# Mutating an antibody Fv against an EthD domain-containing protein

The target is an EthD domain-containing protein from leotiomyceta: MTSTRQPQQLYAITIFGYKKEGMDEKEYHDYVSKSHAGHLKALLAKNHIVSYTMQHNTSQTRALLGQIHPGITAEKEADCDMVVQIVFRDIQDYLRVRQDPHWINVVNPDHVNFADGKRTKFVTGWYEIHVTNGLVVSK

The starting Fv, numbered sequentially along each chain: VH: QVQLVQSGAEVKKPGASVKVSCKASGYTFTIYLMHWVRQAPGQGLEWMGYISPLNGDTKYNEKFKGKATMTSDTSASTAYMELSSLRSDDTAVYYCARGLEVGGNIFAYWGQGTTVTVSS VL: DIVMTQSPSTLSASVGDRVTITCKASQSIDYKLAWYQQKPGKAPKLLISDADDLQSGVPSRFSGSGSGTEFTLTISSLQPDDFATYFCQQHLYPPLTFGQGTKLEIK

Predicted structure:
Amino acid sequence: MTSTRQPQQLYAITIFGYKKEGMDEKEYHDYVSKSHAGHLKALLAKNHIVSYTMQHNTSQTRALLGQIHPGITAEKEADCDMVVQIVFRDIQDYLRVRQDPHWINVVNPDHVNFADGKRTKFVTGWYEIHVTNGLVVSK
Amino acid sequence: QVQLVQSGAEVKKPGASVKVSCKASGYTFTIYLMHWVRQAPGQGLEWMGYISPLNGDTKYNEKFKGKATMTSDTSASTAYMELSSLRSDDTAVYYCARGLEVGGNIFAYWGQGTTVTVSS
Amino acid sequence: DIVMTQSPSTLSASVGDRVTITCKASQSIDYKLAWYQQKPGKAPKLLISDADDLQSGVPSRFSGSGSGTEFTLTISSLQPDDFATYFCQQHLYPPLTFGQGTKLEIK
């Protein structure tokens, strides 16, 4: 196989984030959603990032898990406060973000205002969309 | 393996300029910042700035703005730092250093250092 | 600028001693602190990143701790190879700044 990734082939980095100790839950989620995302989203769009999404795991939304899986044990429940996905066609697009002066001097340092960075975990993978906006994706 | 090999020692007179090179190997040159750090004789370490070889962007410590000019040559995998209008207090060892991570500020790999001596 | 202050400036110790070097930041840097070792005539060597993450190939007798404004580097049982100068460095954001250094000498 040649080094040809398909132009439509998608990849993601998924980030499992944790709230800084002592920070109020609502304050954390508001900060990440508004302030932190506000620093980053234009830079991602400029670099052709396909998607930037956040899943906010709160005490209220965690209760939904008990309705889906009654009797679920704590060891089966993920304990992260945030799941972020950044979707790209080419890893070079994300690497350009990481070298941008705005990332280096604004976005990256901002993590100390909300994140327990020592607990943060990462995974990369290829990414597929089967349903979006309520519609089945053909292909 | 990552290697940073710097140009040899220089002896200069006040008012001259010097250009130090740092040739990189063992990694993709363009995706990591290249930092420059100086150490005057018997002194501590001072960060001078960085260049991104990907796009040519630089960030200088204010102390060295106007003194240092950082450039790179992607085809030669080489970073450069030029010091202008040399004075005796520019006498130091100058290191290039690569970050641990892409876009990072932790100095994982260092060149061997280039001694610049400015004597009247 | 974030000022990094190390103590002591010079430390005399014997092989086998437990030694501790302190680094203070003028403002919180969270865990964004690195430690370097430098021997005479050599470039610095990264020992620890992010306050307590030991770099590959660095002996386990080295450890780091701290967060916020106060950090320590500890060598649990000093070896002959450990006599060197040690620097802390904040890596939160530019200008990146180092402590003034701690020279560890044989007693």

All structures and binding changes here are computed predictions, not measurements.

## Round 1

VH G103E + VL D30W ranks about level with the starting design, which remains the incumbent. VH E103 gains a salt bridge to target R98, while VL W30 trades its salt bridge to target K20 for packing against H111, A115 and G117. These gains and losses may cancel.

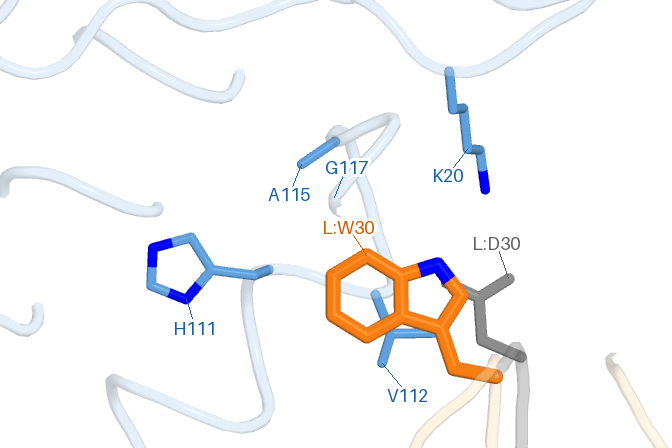
VL D30W, with the old side chain gray, the new one orange, and target K20, H111, V112, A115 and G117 blue. Throughout, dashed lines are the polar contacts of just the one model drawn; the text follows the consensus of the predictions, so the two can differ.

## Round 2

VH I31T + VH P53Q is predicted to boost binding and becomes the incumbent. VH T31 keeps the backbone hydrogen bond to target Q99, and VH position 53 has no stable target contact before or after. VH V102, however, gains a backbone hydrogen bond to target R98, suggesting an indirect adjustment of the loops by either mutation or both.

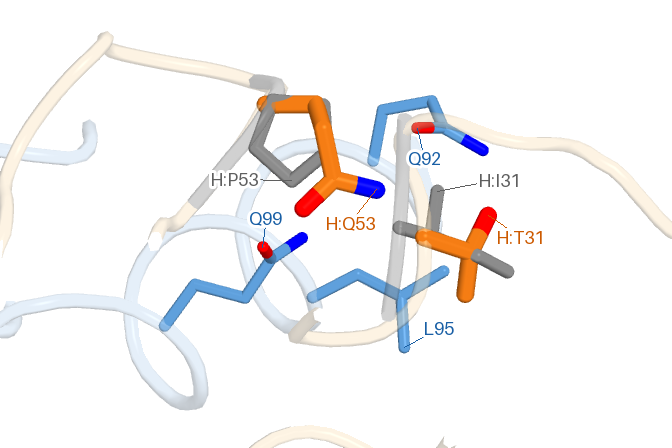
VH I31T + VH P53Q with target Q92, L95 and Q99.

## Round 3

VH N55T + VL P94A ranks higher and is carried forward. VH T55 grazes target R96 as well as Q99, and VL A94, like the proline, only brushes target N105. VL K32 loses its packing against target V112. These contacts do not explain the gain.

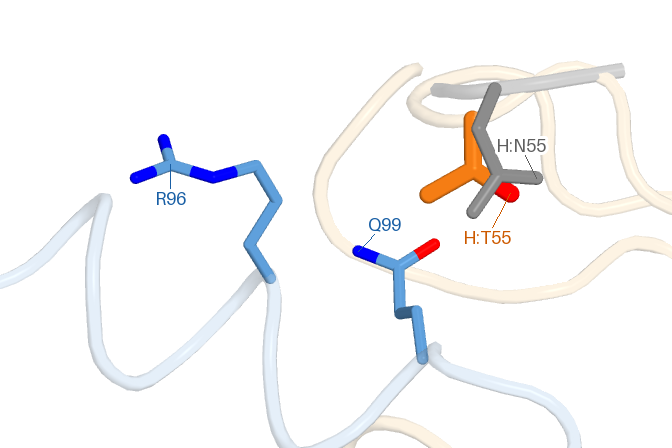
VH N55T beside target R96 and Q99.

## Round 4

VL D50Y + VL D52M is predicted to diminish binding sharply. VL Y50 retains the backbone hydrogen bond to target K118, but neutral VL M52 cannot keep the aspartate's salt bridge to that lysine. The bridges from VL D53 to target K118 and VL D30 to target K20 also disappear, so lost charge pairing is a likely cause.

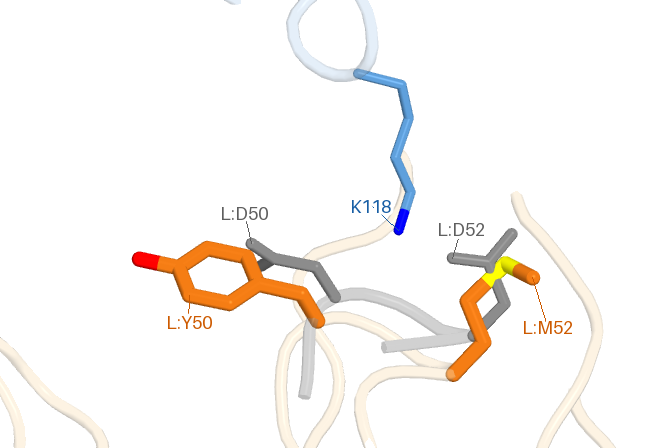
VL D50Y + VL D52M around target K118.

## Round 5

With VH G103R + VL L92S, the Fv is far less likely to bind, by the model. The complex cannot be placed reliably, so only the old contacts offer clues. Arginine may be repelled by nearby target R98, and serine lacks the nonpolar bulk that VL L92 lays against target P109 and V112.

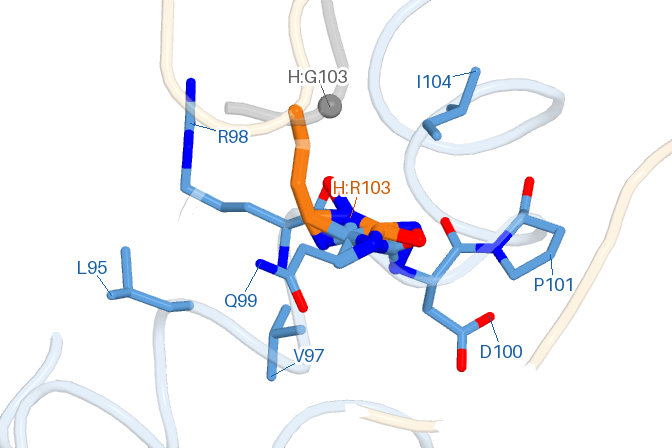
VH G103R among target residues including R98, Q99 and I104.

## Round 6

VL Y93H leaves the ranking essentially unchanged, and the incumbent stays. The smaller ring only skims target P109, where tyrosine rests more fully, while VL K32 regains its packing against target V112, perhaps in compensation.

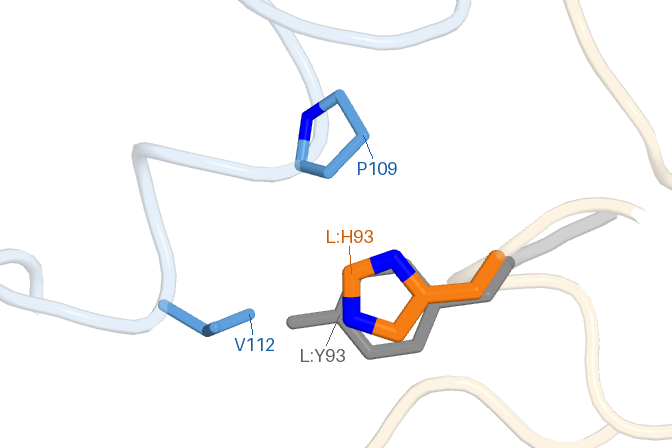
VL Y93H near target P109 and V112.

## Round 7

VH V102L + VL Y31F ranks far lower. VH L102 still meets target L95 but loses valine's packing and backbone hydrogen bond with target R98. VL F31 preserves the contacts with target G117 and K118. The longer leucine may displace the CDR-H3 backbone, although the missing tyrosine hydroxyl could also contribute.

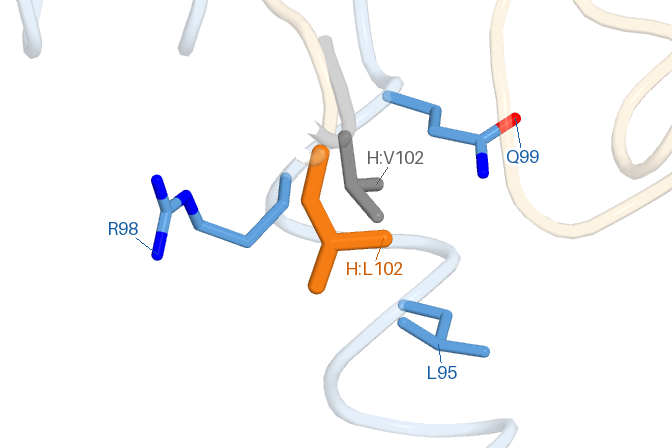
VH V102L with target L95, R98 and Q99.

## Round 8

VH Y50F is predicted to destabilize the complex. The ring stays against target I104 and also reaches P101, but VH V102 loses its packing against target R98. The hydroxyl may help set how the heavy chain sits on the target.

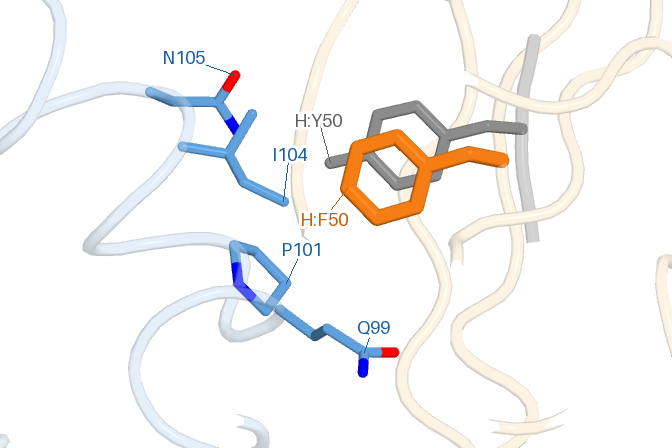
VH Y50F with target Q99, P101, I104 and N105.

## Round 9

VH L54D + VL Y31D makes binding much less likely, by the model. No dependable arrangement of the complex emerges. In the incumbent, VH L54 lies against target R96 and Q99, and VL Y31 against target G117 and K118. Short, charged aspartates probably cannot replace that packing, even with basic residues nearby.

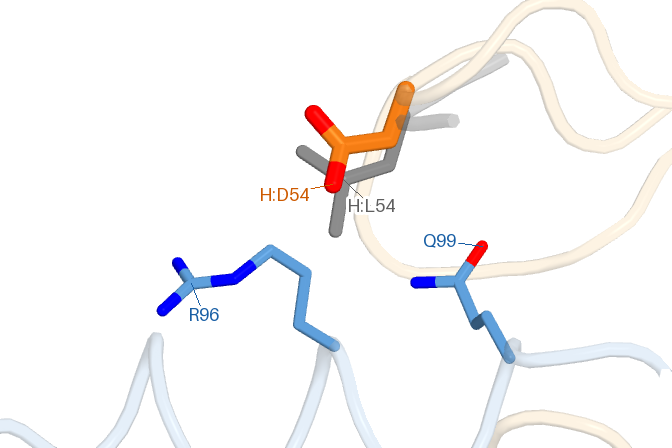
VH L54D, overlaid on the incumbent's pose, with target R96 and Q99.

## Round 10

VH L33R ranks lower than the incumbent. Leucine contacts target Q99 and I104, whereas arginine keeps only I104. Packing is also lost between VH Y50 and target I104, and between VH V102 and target R98. A long, charged side chain seems to disturb its neighbors here.

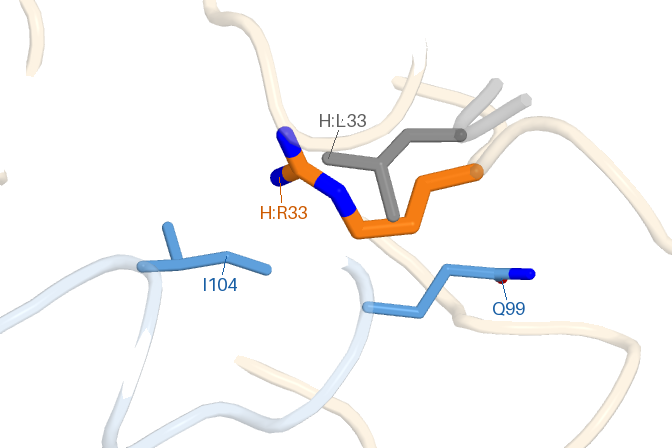
VH L33R beside target Q99 and I104.

## Round 11

For VH T30V + VH D57L, the prediction is a strongly destabilized complex. VH V30 keeps the backbone hydrogen bond to target Q99, and VH L57 still lies against target P101. VH V102 loses its packing with target R98, but that hardly explains so large a drop.

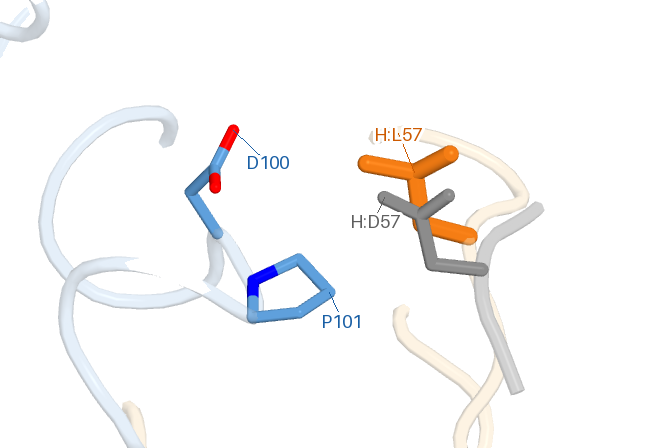
VH D57L near target D100 and P101.

## Round 12

VH K59Q is predicted to stabilize the complex and joins the incumbent. Lysine makes only glancing contact with target N105, whereas glutamine forms a hydrogen bond to it. Both partners now carry amides, which can donate and accept hydrogen bonds, and this pairing plausibly explains the gain.

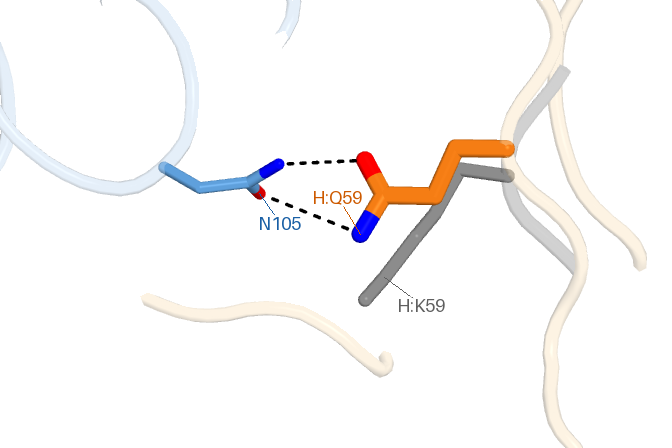
VH K59Q beside target N105.

## Round 13

VH L33F ranks far lower. Phenylalanine retains the contacts with target Q99 and I104, yet VH Y50 loses its packing against target I104, as does VH V102 against target Q99. As with arginine, a larger side chain here appears to crowd out neighboring contacts.

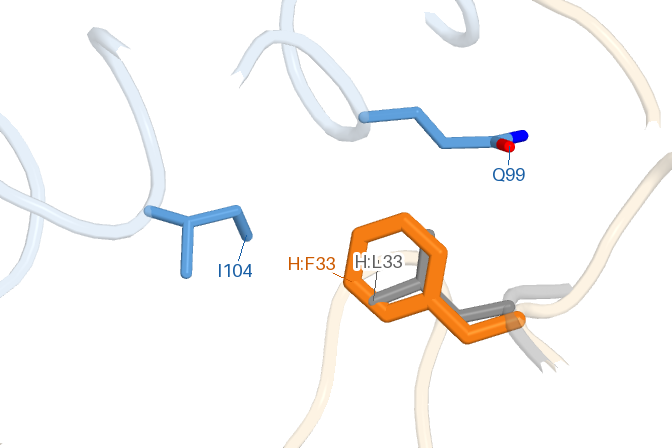
VH L33F with target Q99 and I104.

## Round 14

VH S52D is predicted to diminish binding greatly. Aspartate exchanges serine's hydrogen bond to target Q99 for a salt bridge to target R96. Target Q99 loses its backbone hydrogen bond with VH T30 and gains others with VH L33 and VH G103, while some packing against target I104 and L95 is lost. The new charge pair apparently cannot repay this rearrangement.

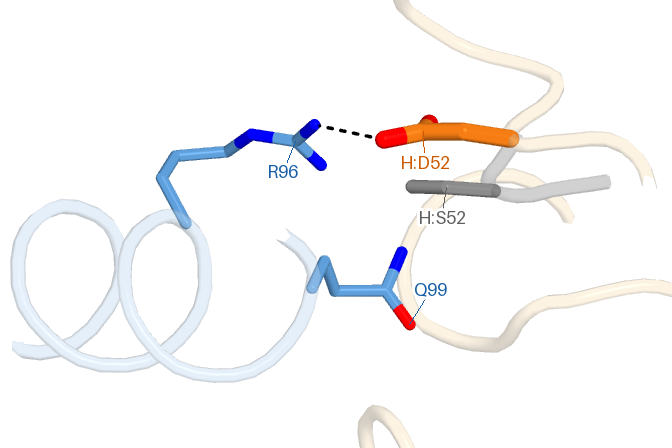
VH S52D with target R96 and Q99.

## Round 15

VH G103R + VL D53R is far less likely to bind, by the model. Its placement is too uncertain to assign contacts. Arginine would put positive charge near target R98, and reversing the charge of VL D53 would turn a salt bridge with target K118 into repulsion. Either could be responsible.

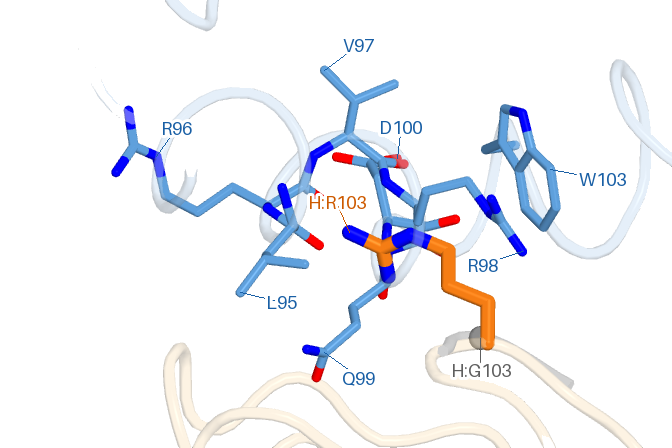
VH G103R, overlaid on the incumbent's pose, with target residues including R98, Q99 and W103.

## Round 16

VH T55W + VH G103Q ranks much lower, so the incumbent stands. The model again finds no reliable complex. VH T55 rests against target R96, and VH G103 lightly contacts target R98, Q99, W103 and I104. Added bulk may obstruct the fit, but glutamate at VH 103 is tolerated in round 1, so glutamine's size alone is a doubtful explanation.

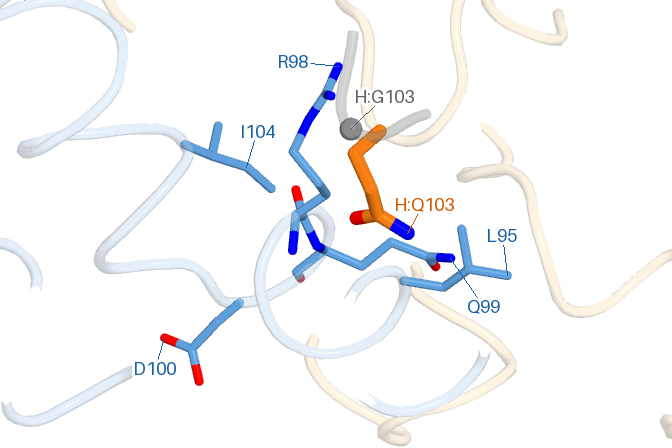
VH G103Q, overlaid on the incumbent's pose, with target residues including R98, Q99 and I104.

## The final design and what the target favors

The best design is the round 12 variant, carrying VH I31T + VH P53Q + VH N55T + VH K59Q + VL P94A. It ranks far higher than the start.

Its sequence: VH: QVQLVQSGAEVKKPGASVKVSCKASGYTFTTYLMHWVRQAPGQGLEWMGYISQLTGDTQYNEKFKGKATMTSDTSASTAYMELSSLRSDDTAVYYCARGLEVGGNIFAYWGQGTTVTVSS VL: DIVMTQSPSTLSASVGDRVTITCKASQSIDYKLAWYQQKPGKAPKLLISDADDLQSGVPSRFSGSGSGTEFTLTISSLQPDDFATYFCQQHLYAPLTFGQGTKLEIK

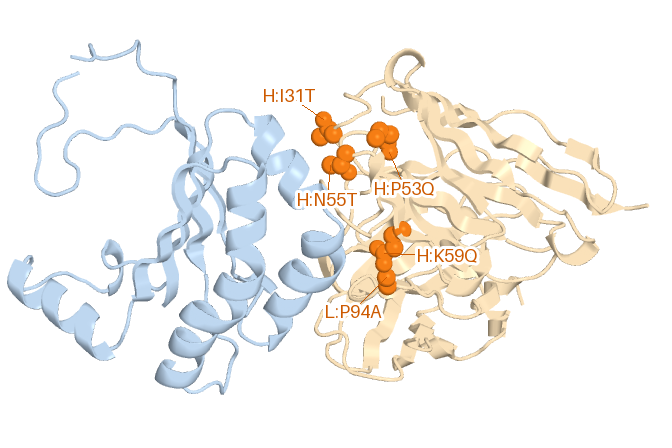
The final complex, with the target pale blue, the Fv pale orange and side chains that differ from the start as orange spheres.

The predictions favor a heavy chain fitted closely around target Q99, with backbone hydrogen bonds from VH T30 and T31 and a small hydrogen-bonding serine at VH 52. Modest aliphatic side chains supply packing: leucine at VH 33 and 54, and valine at VH 102, which also makes a backbone hydrogen bond with target R98. Tyrosine is preferred at VH 50 against target I104, and glutamine at VH 59 beside target N105.

On the light chain, the predictions favor acids facing lysines: VL D30 at target K20, and VL D50, D52 and D53 around target K118. VL Y31 offers a ring to target G117 and K118, while VL L92 and Y93 cover the nonpolar patch formed by target P109 and V112. Histidine is tolerated at VL 93.

The model disfavors enlarging VH 33, removing the VH 50 hydroxyl and placing aspartate at VH 52. Paired mutations suggest, less firmly, avoiding arginine at VH 103, leucine at VH 102, loss of the CDR-L2 acids, and short polar replacements for the packing residues.